Student: Which surface of the target, a SUI1 domain-containing protein from Mesangiospermae, does this nanobody cover?

The target is: MVEPDGQIPPPFPPPFDPFSDANDDSAAPGAKGYVHIRIQQRNGRKSLTTVQGLKKEFSYEKILKDLKKEFCCNGNVVQDKELGKVIQLQGDQRKNVSNFLVQAGIVKKEQIKLHGF

The starting nanobody is: EVQLLESGGGEVQPGGSLRLSCAASGFERLIDFMSWYRQAPGKQREWVSTINAIGRTGYAESVKGRFTISRDNAKNTLYLQMSSLRAEDTAVYYCAKGRANNRTLTSTIESWGQGTLVTVKP

Co-folded model of the target and the binder:
């Protein structure tokens, strides 16, 4: 029996991809169902990161709430006639959002398209 | 700190089944997860299974197909259904709650339960 006072190996965190054995039937084969993460730069100062294409079954409001908390940024969910719901975040959050969505298991890394320059 | 309380351990014969339970609060963030670990006598604690806030699951290869992790959000209870038990499954099983860190691309366990003993007798 091992004592939890620093003499035991630290608790092993889950493998970085603990969901590697999950079936991904939710990602239709050959479909153009990418999640698009874009940057929109405005006249010199403010940029917005947009996230488009998340599945409808997810709560966009919960995702936004957690993104704002993790990145300490402002954000909003907007409804677009052509694109559906789009998450907007203040600043260039492209890497942060991509990492978050993958780690939360919301999308796979290969289903993300990062855009912008 | 949130208290994690396991139950359901006991003795069972090879090929038998047990269901472990862990009373725990719900998820605060989408990057939160809950896991089962186990520790056999004289061995290091090893990962068994994980379920995240959106219901995605993962399993160690040694238990895949035999164990099922699930969560009842209404009851705030994490389960591990164990089937086709073998002698090598004998261990103290721990419930754990953790959180991913998207900045470092790592995860940490924030709290552990007390453990429940599972013994598979030959």
């Amino acid at each position: 029996m091992v004592e939890p006072d620093g003499q035991i190996p630290p608790p092993f965190p889950p493998p970085f991809d603990p969901f590697s054995d999950a079936n991904d039937d939710s990602a239709a084969p050959g479909a153009k169902g990418y999640v698009h993460i874009r940057i929109q730069q405005r006249n010199g100062r403010k940029s917005l990161t947009t996230v488009q294409g998340l599945k409808k079954e997810f709560s966009y409001e919960k995702i936004l709430k957690d993104l704002k908390k993790e990145f300490c940024c402002n954000g909003n969910v907007v409804q677009d006639k052509e694109l559906g719901k789009v998450i907007q975040l203040q600043g260039d959050q492209r890497k942060n959002v991509s990492n978050f969505l993958v780690q939360a298991g919301i999308v796979k890394k290969e289903q993300i398209k990062l855009h912008g320059f | 700190e949130v208290q994690l309380l396991e139950s359901g351990g006991g003795e069972v014969q090879p090929g038998g089944s047990l269901r472990l339970s862990c009373a725990a609060s719900g998820f605060e963030r989408l990057i939160d997860f809950m896991s089962w670990y186990r520790q056999a006598p004289g061995k290091q604690r090893e990962w068994v299974s994980t379920i995240n806030a959106i219901g995605r699951t993962g399993y160690a290869e040694s238990v895949k197909g035999r164990f099922t992790i699930s969560r009842d959000n209404a009851k705030n209870t994490l389960y591990l259904q164990m089937s086709s038990l073998r002698a090598e499954d004998t261990a103290v099983y721990y419930c754990a709650k953790g959180r991913a860190n998207n900045r470092t691309l790592t995860s940490t366990i924030e709290s552990w339960g007390q453990g429940t003993l599972v013994t598979v007798k030959p």

Tutor: It covers a helical surface mixing hydrophobic and charged residues, plus a loop rich in proline and phenylalanine. All structures and outcomes here are computational estimates, and none has been measured. Numbering is sequential along each chain.

Student: How does the first round, N102K, fare?

Tutor: It ranks far lower than the start. In the binder's CDR3, Asn102 rests against target Asn99 and Phe100, with backbone hydrogen bonds to Asn99 and Gln103. Lysine leaves no reliable pose, perhaps because its charge suits that partly hydrophobic spot poorly.

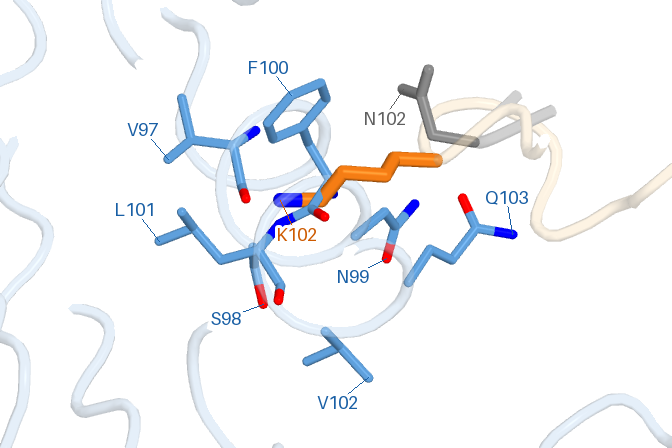
N102K is overlaid on the earlier pose, old side chain gray and new orange, with target residues including Asn99, Phe100 and Gln103 in blue. Only one of the repeated predictions is pictured each time, with dashes for its possible hydrogen bonds; the text counts only contacts that most of the models share.

Student: What about L30F, S35T and T57V?

Tutor: Together they rank far lower. The binder's CDR1 Leu30 nestles among target Lys62, Ile63, Asp66 and Phe100, while binder Ser35 and Thr57 only graze the target. Phenylalanine may be too bulky, but without a dependable pose no single edit can be blamed.

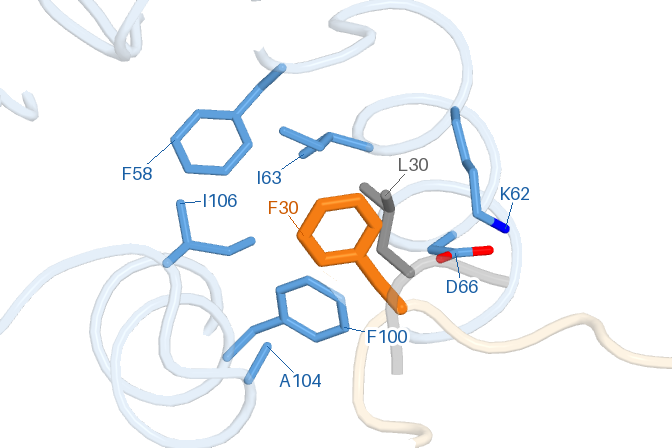
L30F is shown among target Lys62, Ile63, Asp66 and Phe100.

Student: And R56W, G58K and T106I?

Tutor: This variant also ranks far lower. The binder's CDR2 Arg56 touches target Phe19 and hydrogen-bonds to the Gly105 backbone; binder Gly58 and Thr106 make glancing contact. Larger side chains might crowd the target loop, though the new placement is uncertain.

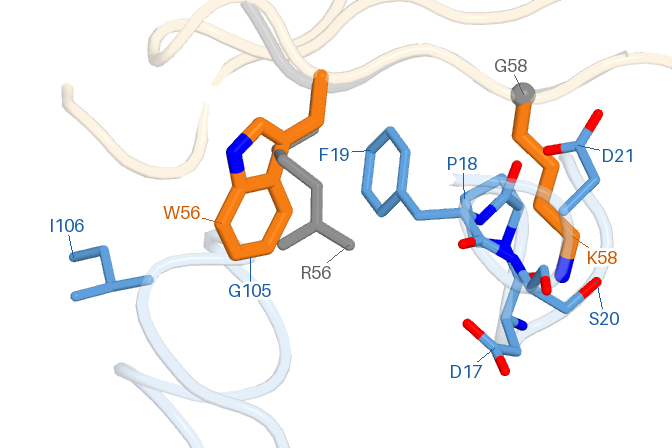
R56W and G58K are overlaid on the earlier pose near target Pro18, Phe19 and Gly105.

Student: How do L30K and G58R do?

Tutor: They rank far lower, with no trustworthy pose. Both put positive charge near hydrophobic target residues, Ile63 and Phe100 for the first and Pro18 and Phe19 for the second, where shedding water could be costly.

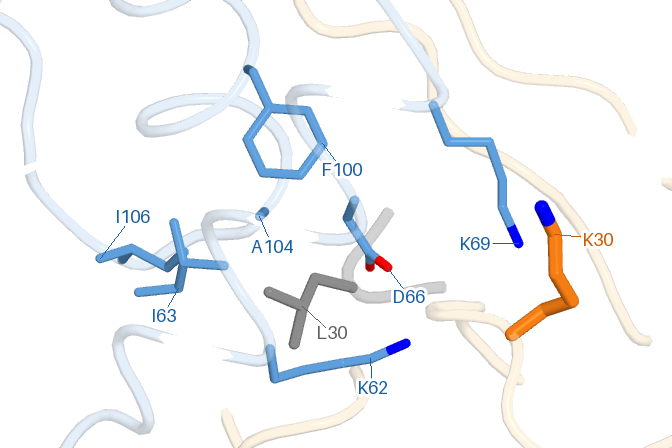
L30K is overlaid on the earlier pose beside target Lys62, Ile63 and Phe100.

Student: What happens with R29E and I31D?

Tutor: The pair ranks far lower. Binder Arg29 forms a salt bridge with target Glu70, and binder Ile31 lies against Glu70 and Phe100. The new acids plausibly repel that glutamate, although no convincing complex emerges to show it.

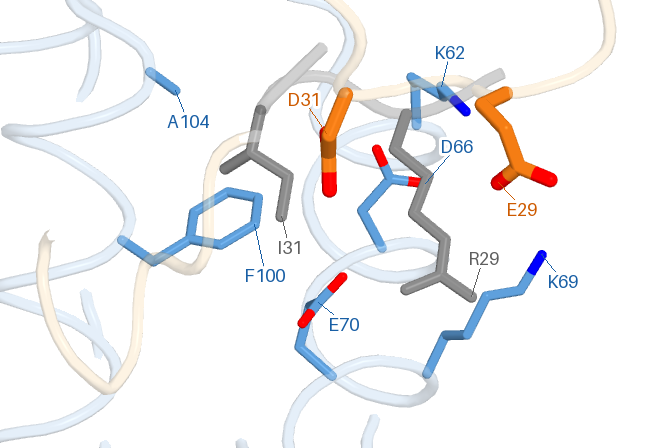
R29E and I31D are overlaid on the earlier pose near target Lys69, Glu70 and Phe100.

Student: And N102M?

Tutor: It ranks higher and becomes the best design so far. As the pose shifts, methionine keeps the backbone hydrogen bond to target Asn99, loses the one to Gln103, and lies against Phe71, Phe100 and Gln103. A flexible, nonpolar chain probably suits those aromatic rings.

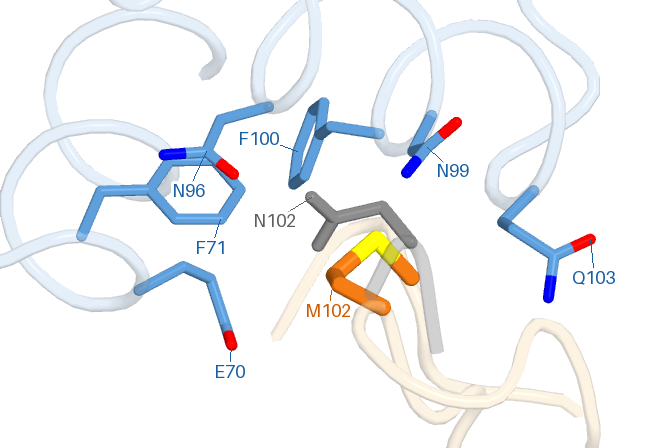
N102M is shown with target Phe71, Asn99, Phe100 and Gln103.

Student: What of L30W, R56K and L105S?

Tutor: They rank far lower than the Met102 design. The edits replace the binder's leucine beside target Ile63, its arginine bonded to Gly105, and its CDR3 leucine against Asn99 and Gln103. With the pose unresolved, crowding and lost contacts are both possible.

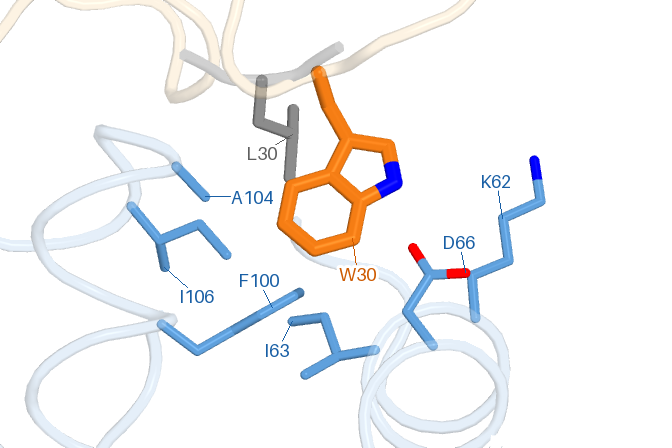
L30W is shown among target Lys62, Ile63 and Phe100.

Student: How does R29K compare?

Tutor: It ranks lower. Lysine preserves the salt bridge to target Glu70 but no longer lies along Lys69. Arginine's broader contact seems worthwhile despite the neighbouring positive charge.

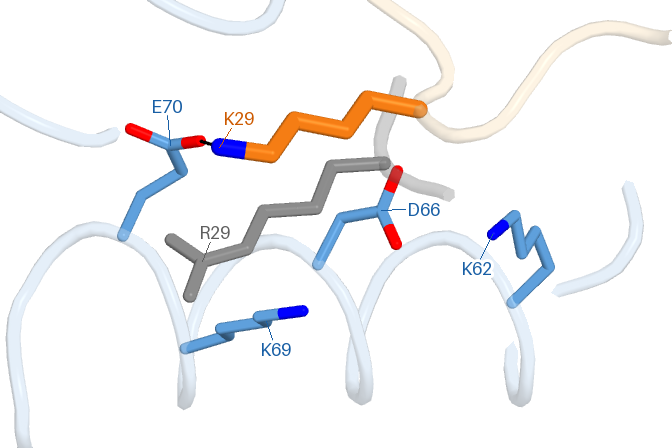
R29K is shown beside target Lys69 and Glu70.

Student: And R56F?

Tutor: That edit ranks far lower. Phenylalanine touches target Gly105, but its ring cannot replace arginine's hydrogen bond to that backbone. The pose shifts, and binder Met102 gains contact with target Glu70 and Asn99, apparently too little compensation.

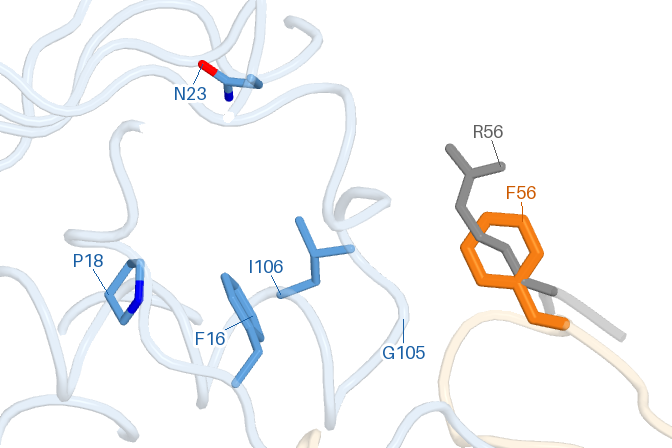
R56F is shown near target Gly105 and Ile106.

Student: What does L30D do?

Tutor: It ranks far lower and cannot be placed reliably. A short acid likely sacrifices leucine's hydrophobic contact with target Ile63 and Phe100, and may repel Asp66.

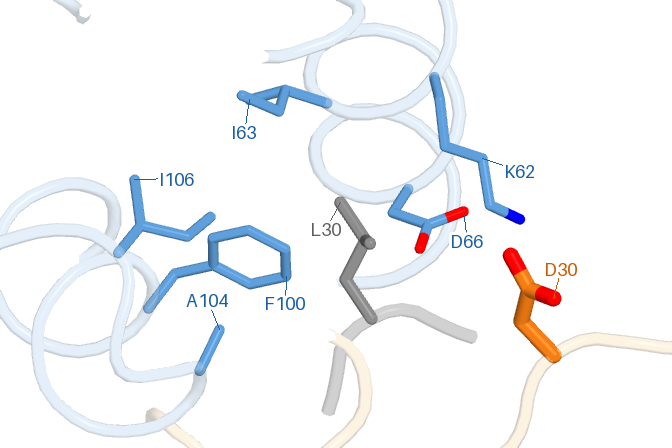
L30D is overlaid on the earlier pose near target Ile63, Asp66 and Phe100.

Student: How about L30I with R56S?

Tutor: This round ranks far lower, again without a credible pose. Isoleucine changes the shape presented to target Ile63 and Phe100, while serine is probably too short to reach the Gly105 backbone. Either could matter.

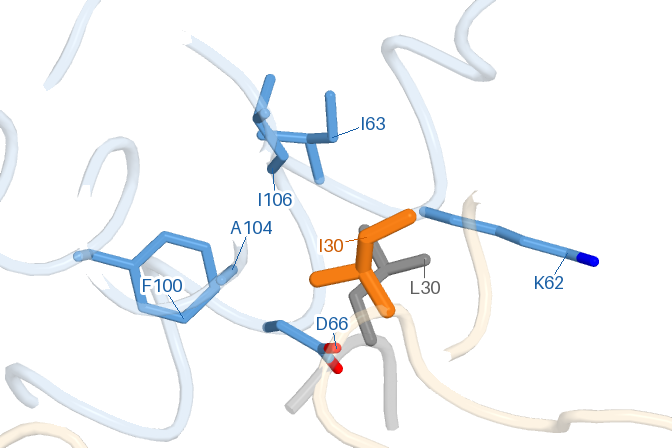
L30I is shown with target Ile63, Asp66 and Phe100.

Student: And I54L?

Tutor: It ranks about level, so the binder keeps Ile54. This CDR2 position trades contact with target Gly105 for Phe58 and Ile106, seemingly an even exchange.

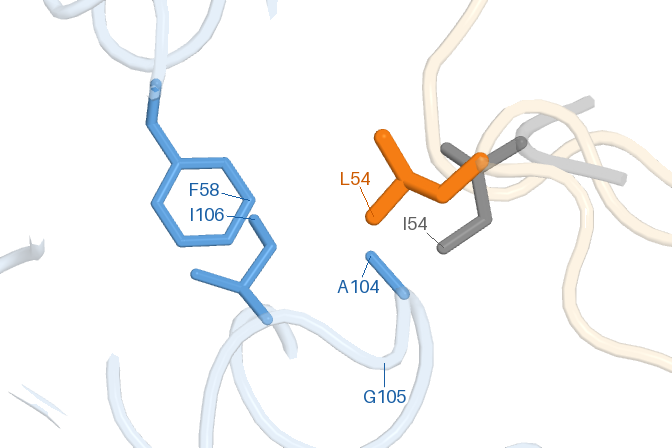
I54L is shown beside target Phe58, Gly105 and Ile106.

Student: What comes of M102W and T106S?

Tutor: They rank higher, and both carry forward. Tryptophan retains methionine's contacts, spreads onto target Glu70, Asn96 and Asn99, and hydrogen-bonds to Glu70. Binder Ser106 only brushes target Gln103, as threonine does, so the large ring with its hydrogen-bond donor is the likelier contributor.

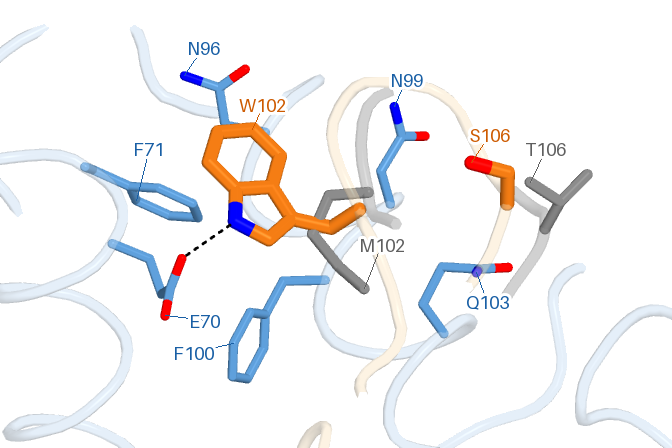
M102W and T106S are shown with target Glu70, Phe71, Asn96 and Gln103.

Student: What if W102M follows on its own?

Tutor: The design ranks lower, so tryptophan stays. Methionine loses target Glu70, Asn96 and the backbone hydrogen bond to Asn99; in the shifted pose, binder Ile54 also leaves target Phe58. With binder Ser106 unchanged, this isolates tryptophan's advantage in this background.

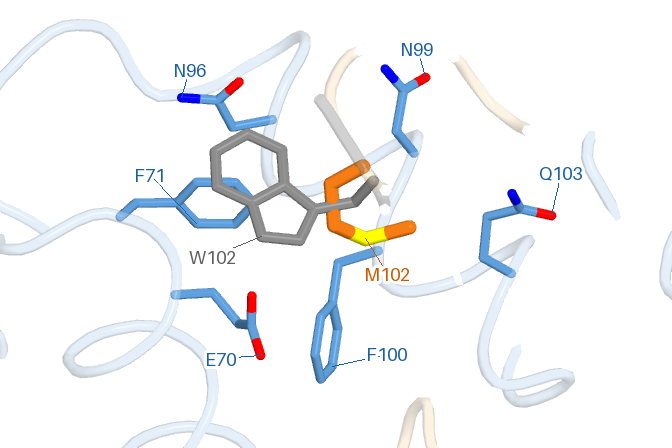
W102M is shown among target Glu70, Phe71, Asn96 and Asn99.

Student: And T57I, W102M and S107L together?

Tutor: That combination ranks higher and becomes the best design so far. In CDR3, Leu107 reaches target Pro18, and in CDR2, Ile57 skims target Phe19 and Ala22; neither predecessor makes steady contact. Binder Met102 lacks tryptophan's hydrogen bonds but still covers target Phe71 and Phe100. The pose shifts, bringing binder Ile31 onto target Glu70 and taking binder Leu105 off target Gln103. Added hydrophobic contact may outweigh losing tryptophan, though no edit is isolated.

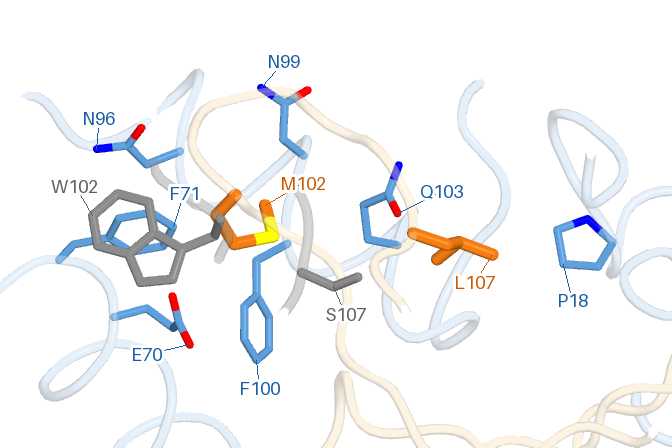
W102M and S107L are shown with target Pro18, Phe71 and Phe100.

Student: How does I31L fare?

Tutor: It ranks far lower. Leucine keeps target Glu70, Phe100 and Ala104 and adds Gln103, while binder Met102 and Leu105 regain contacts too. The contacts do not explain this drop.

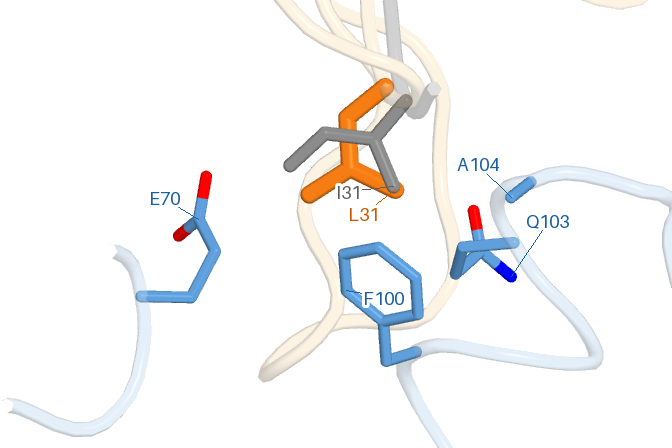
I31L is shown beside target Glu70, Phe100, Gln103 and Ala104.

Student: And L30I alone?

Tutor: It too ranks far lower. Isoleucine keeps leucine's contacts and also presses against target Asp66 and Ala104, but binder Ile31 loses target Glu70. Branching closer to the backbone may disturb how CDR1 sits.

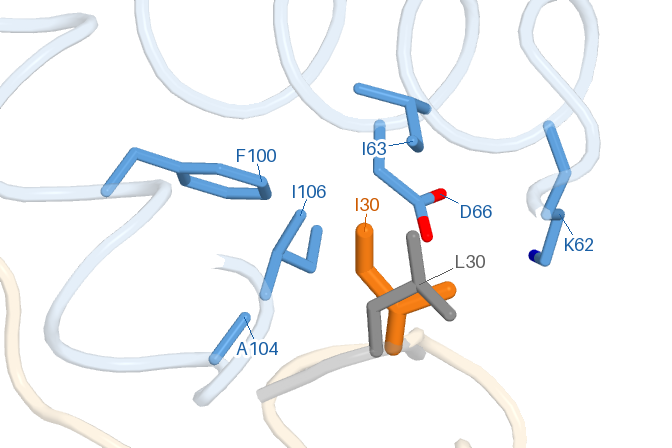
L30I is shown among target Ile63, Asp66, Phe100 and Ala104.

Student: What about R29F with I57T?

Tutor: They rank far lower. Phenylalanine lies against target Asp66 and Lys69 but forfeits the Glu70 salt bridge, and threonine gives up the light touch on Phe19 and Ala22. Binder Ile31 also loses target Glu70, and framework Lys64 loses its salt bridge to target Asp21. Lost charge pairing is a plausible cause, but the edits' effects cannot be separated.

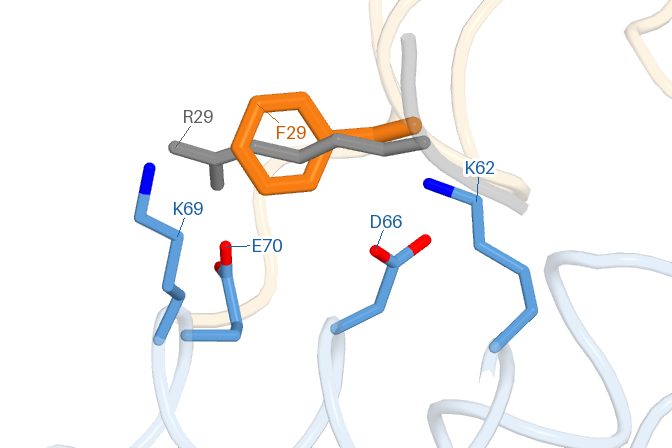
R29F is shown near target Asp66, Lys69 and Glu70.

Student: Which design ranks highest overall?

Tutor: The one carrying T57I, N102M, T106S and S107L, which ranks far higher than the start and has a confidently predicted interface.

Its sequence is: EVQLLESGGGEVQPGGSLRLSCAASGFERLIDFMSWYRQAPGKQREWVSTINAIGRIGYAESVKGRFTISRDNAKNTLYLQMSSLRAEDTAVYYCAKGRANMRTLSLTIESWGQGTLVTVKP

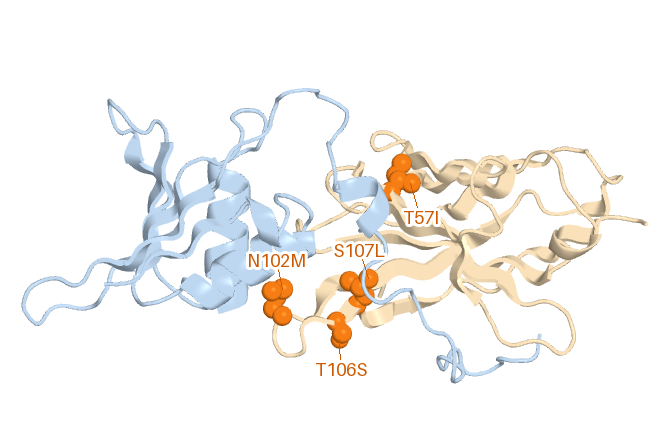
The whole final complex shows the target in pale blue and the binder in pale orange, with side chains changed from the start as orange spheres.

Student: So what does this target want from a binder?

Tutor: The predictions favor a CDR1 with Arg29 paired to target Glu70, and Leu30 and Ile31 against target Phe100. Shape matters there, since even exchanging leucine and isoleucine ranks far lower. Binder position 102 favors a large, uncharged side chain, methionine or tryptophan, against target Phe71 and Phe100.

In CDR2, they favor Arg56 hydrogen-bonding to the target's Gly105 backbone, while position 54 accepts isoleucine or leucine. The target's proline-rich loop meets framework Tyr37 and Trp47, which are never varied, and appears to welcome the binder's hydrophobic Ile57 and Leu107, introduced together.

On the binder, the predictions argue against charge or aromatic bulk at 30, lysine at 102, acids facing target Glu70, and replacing Arg29 or Arg56.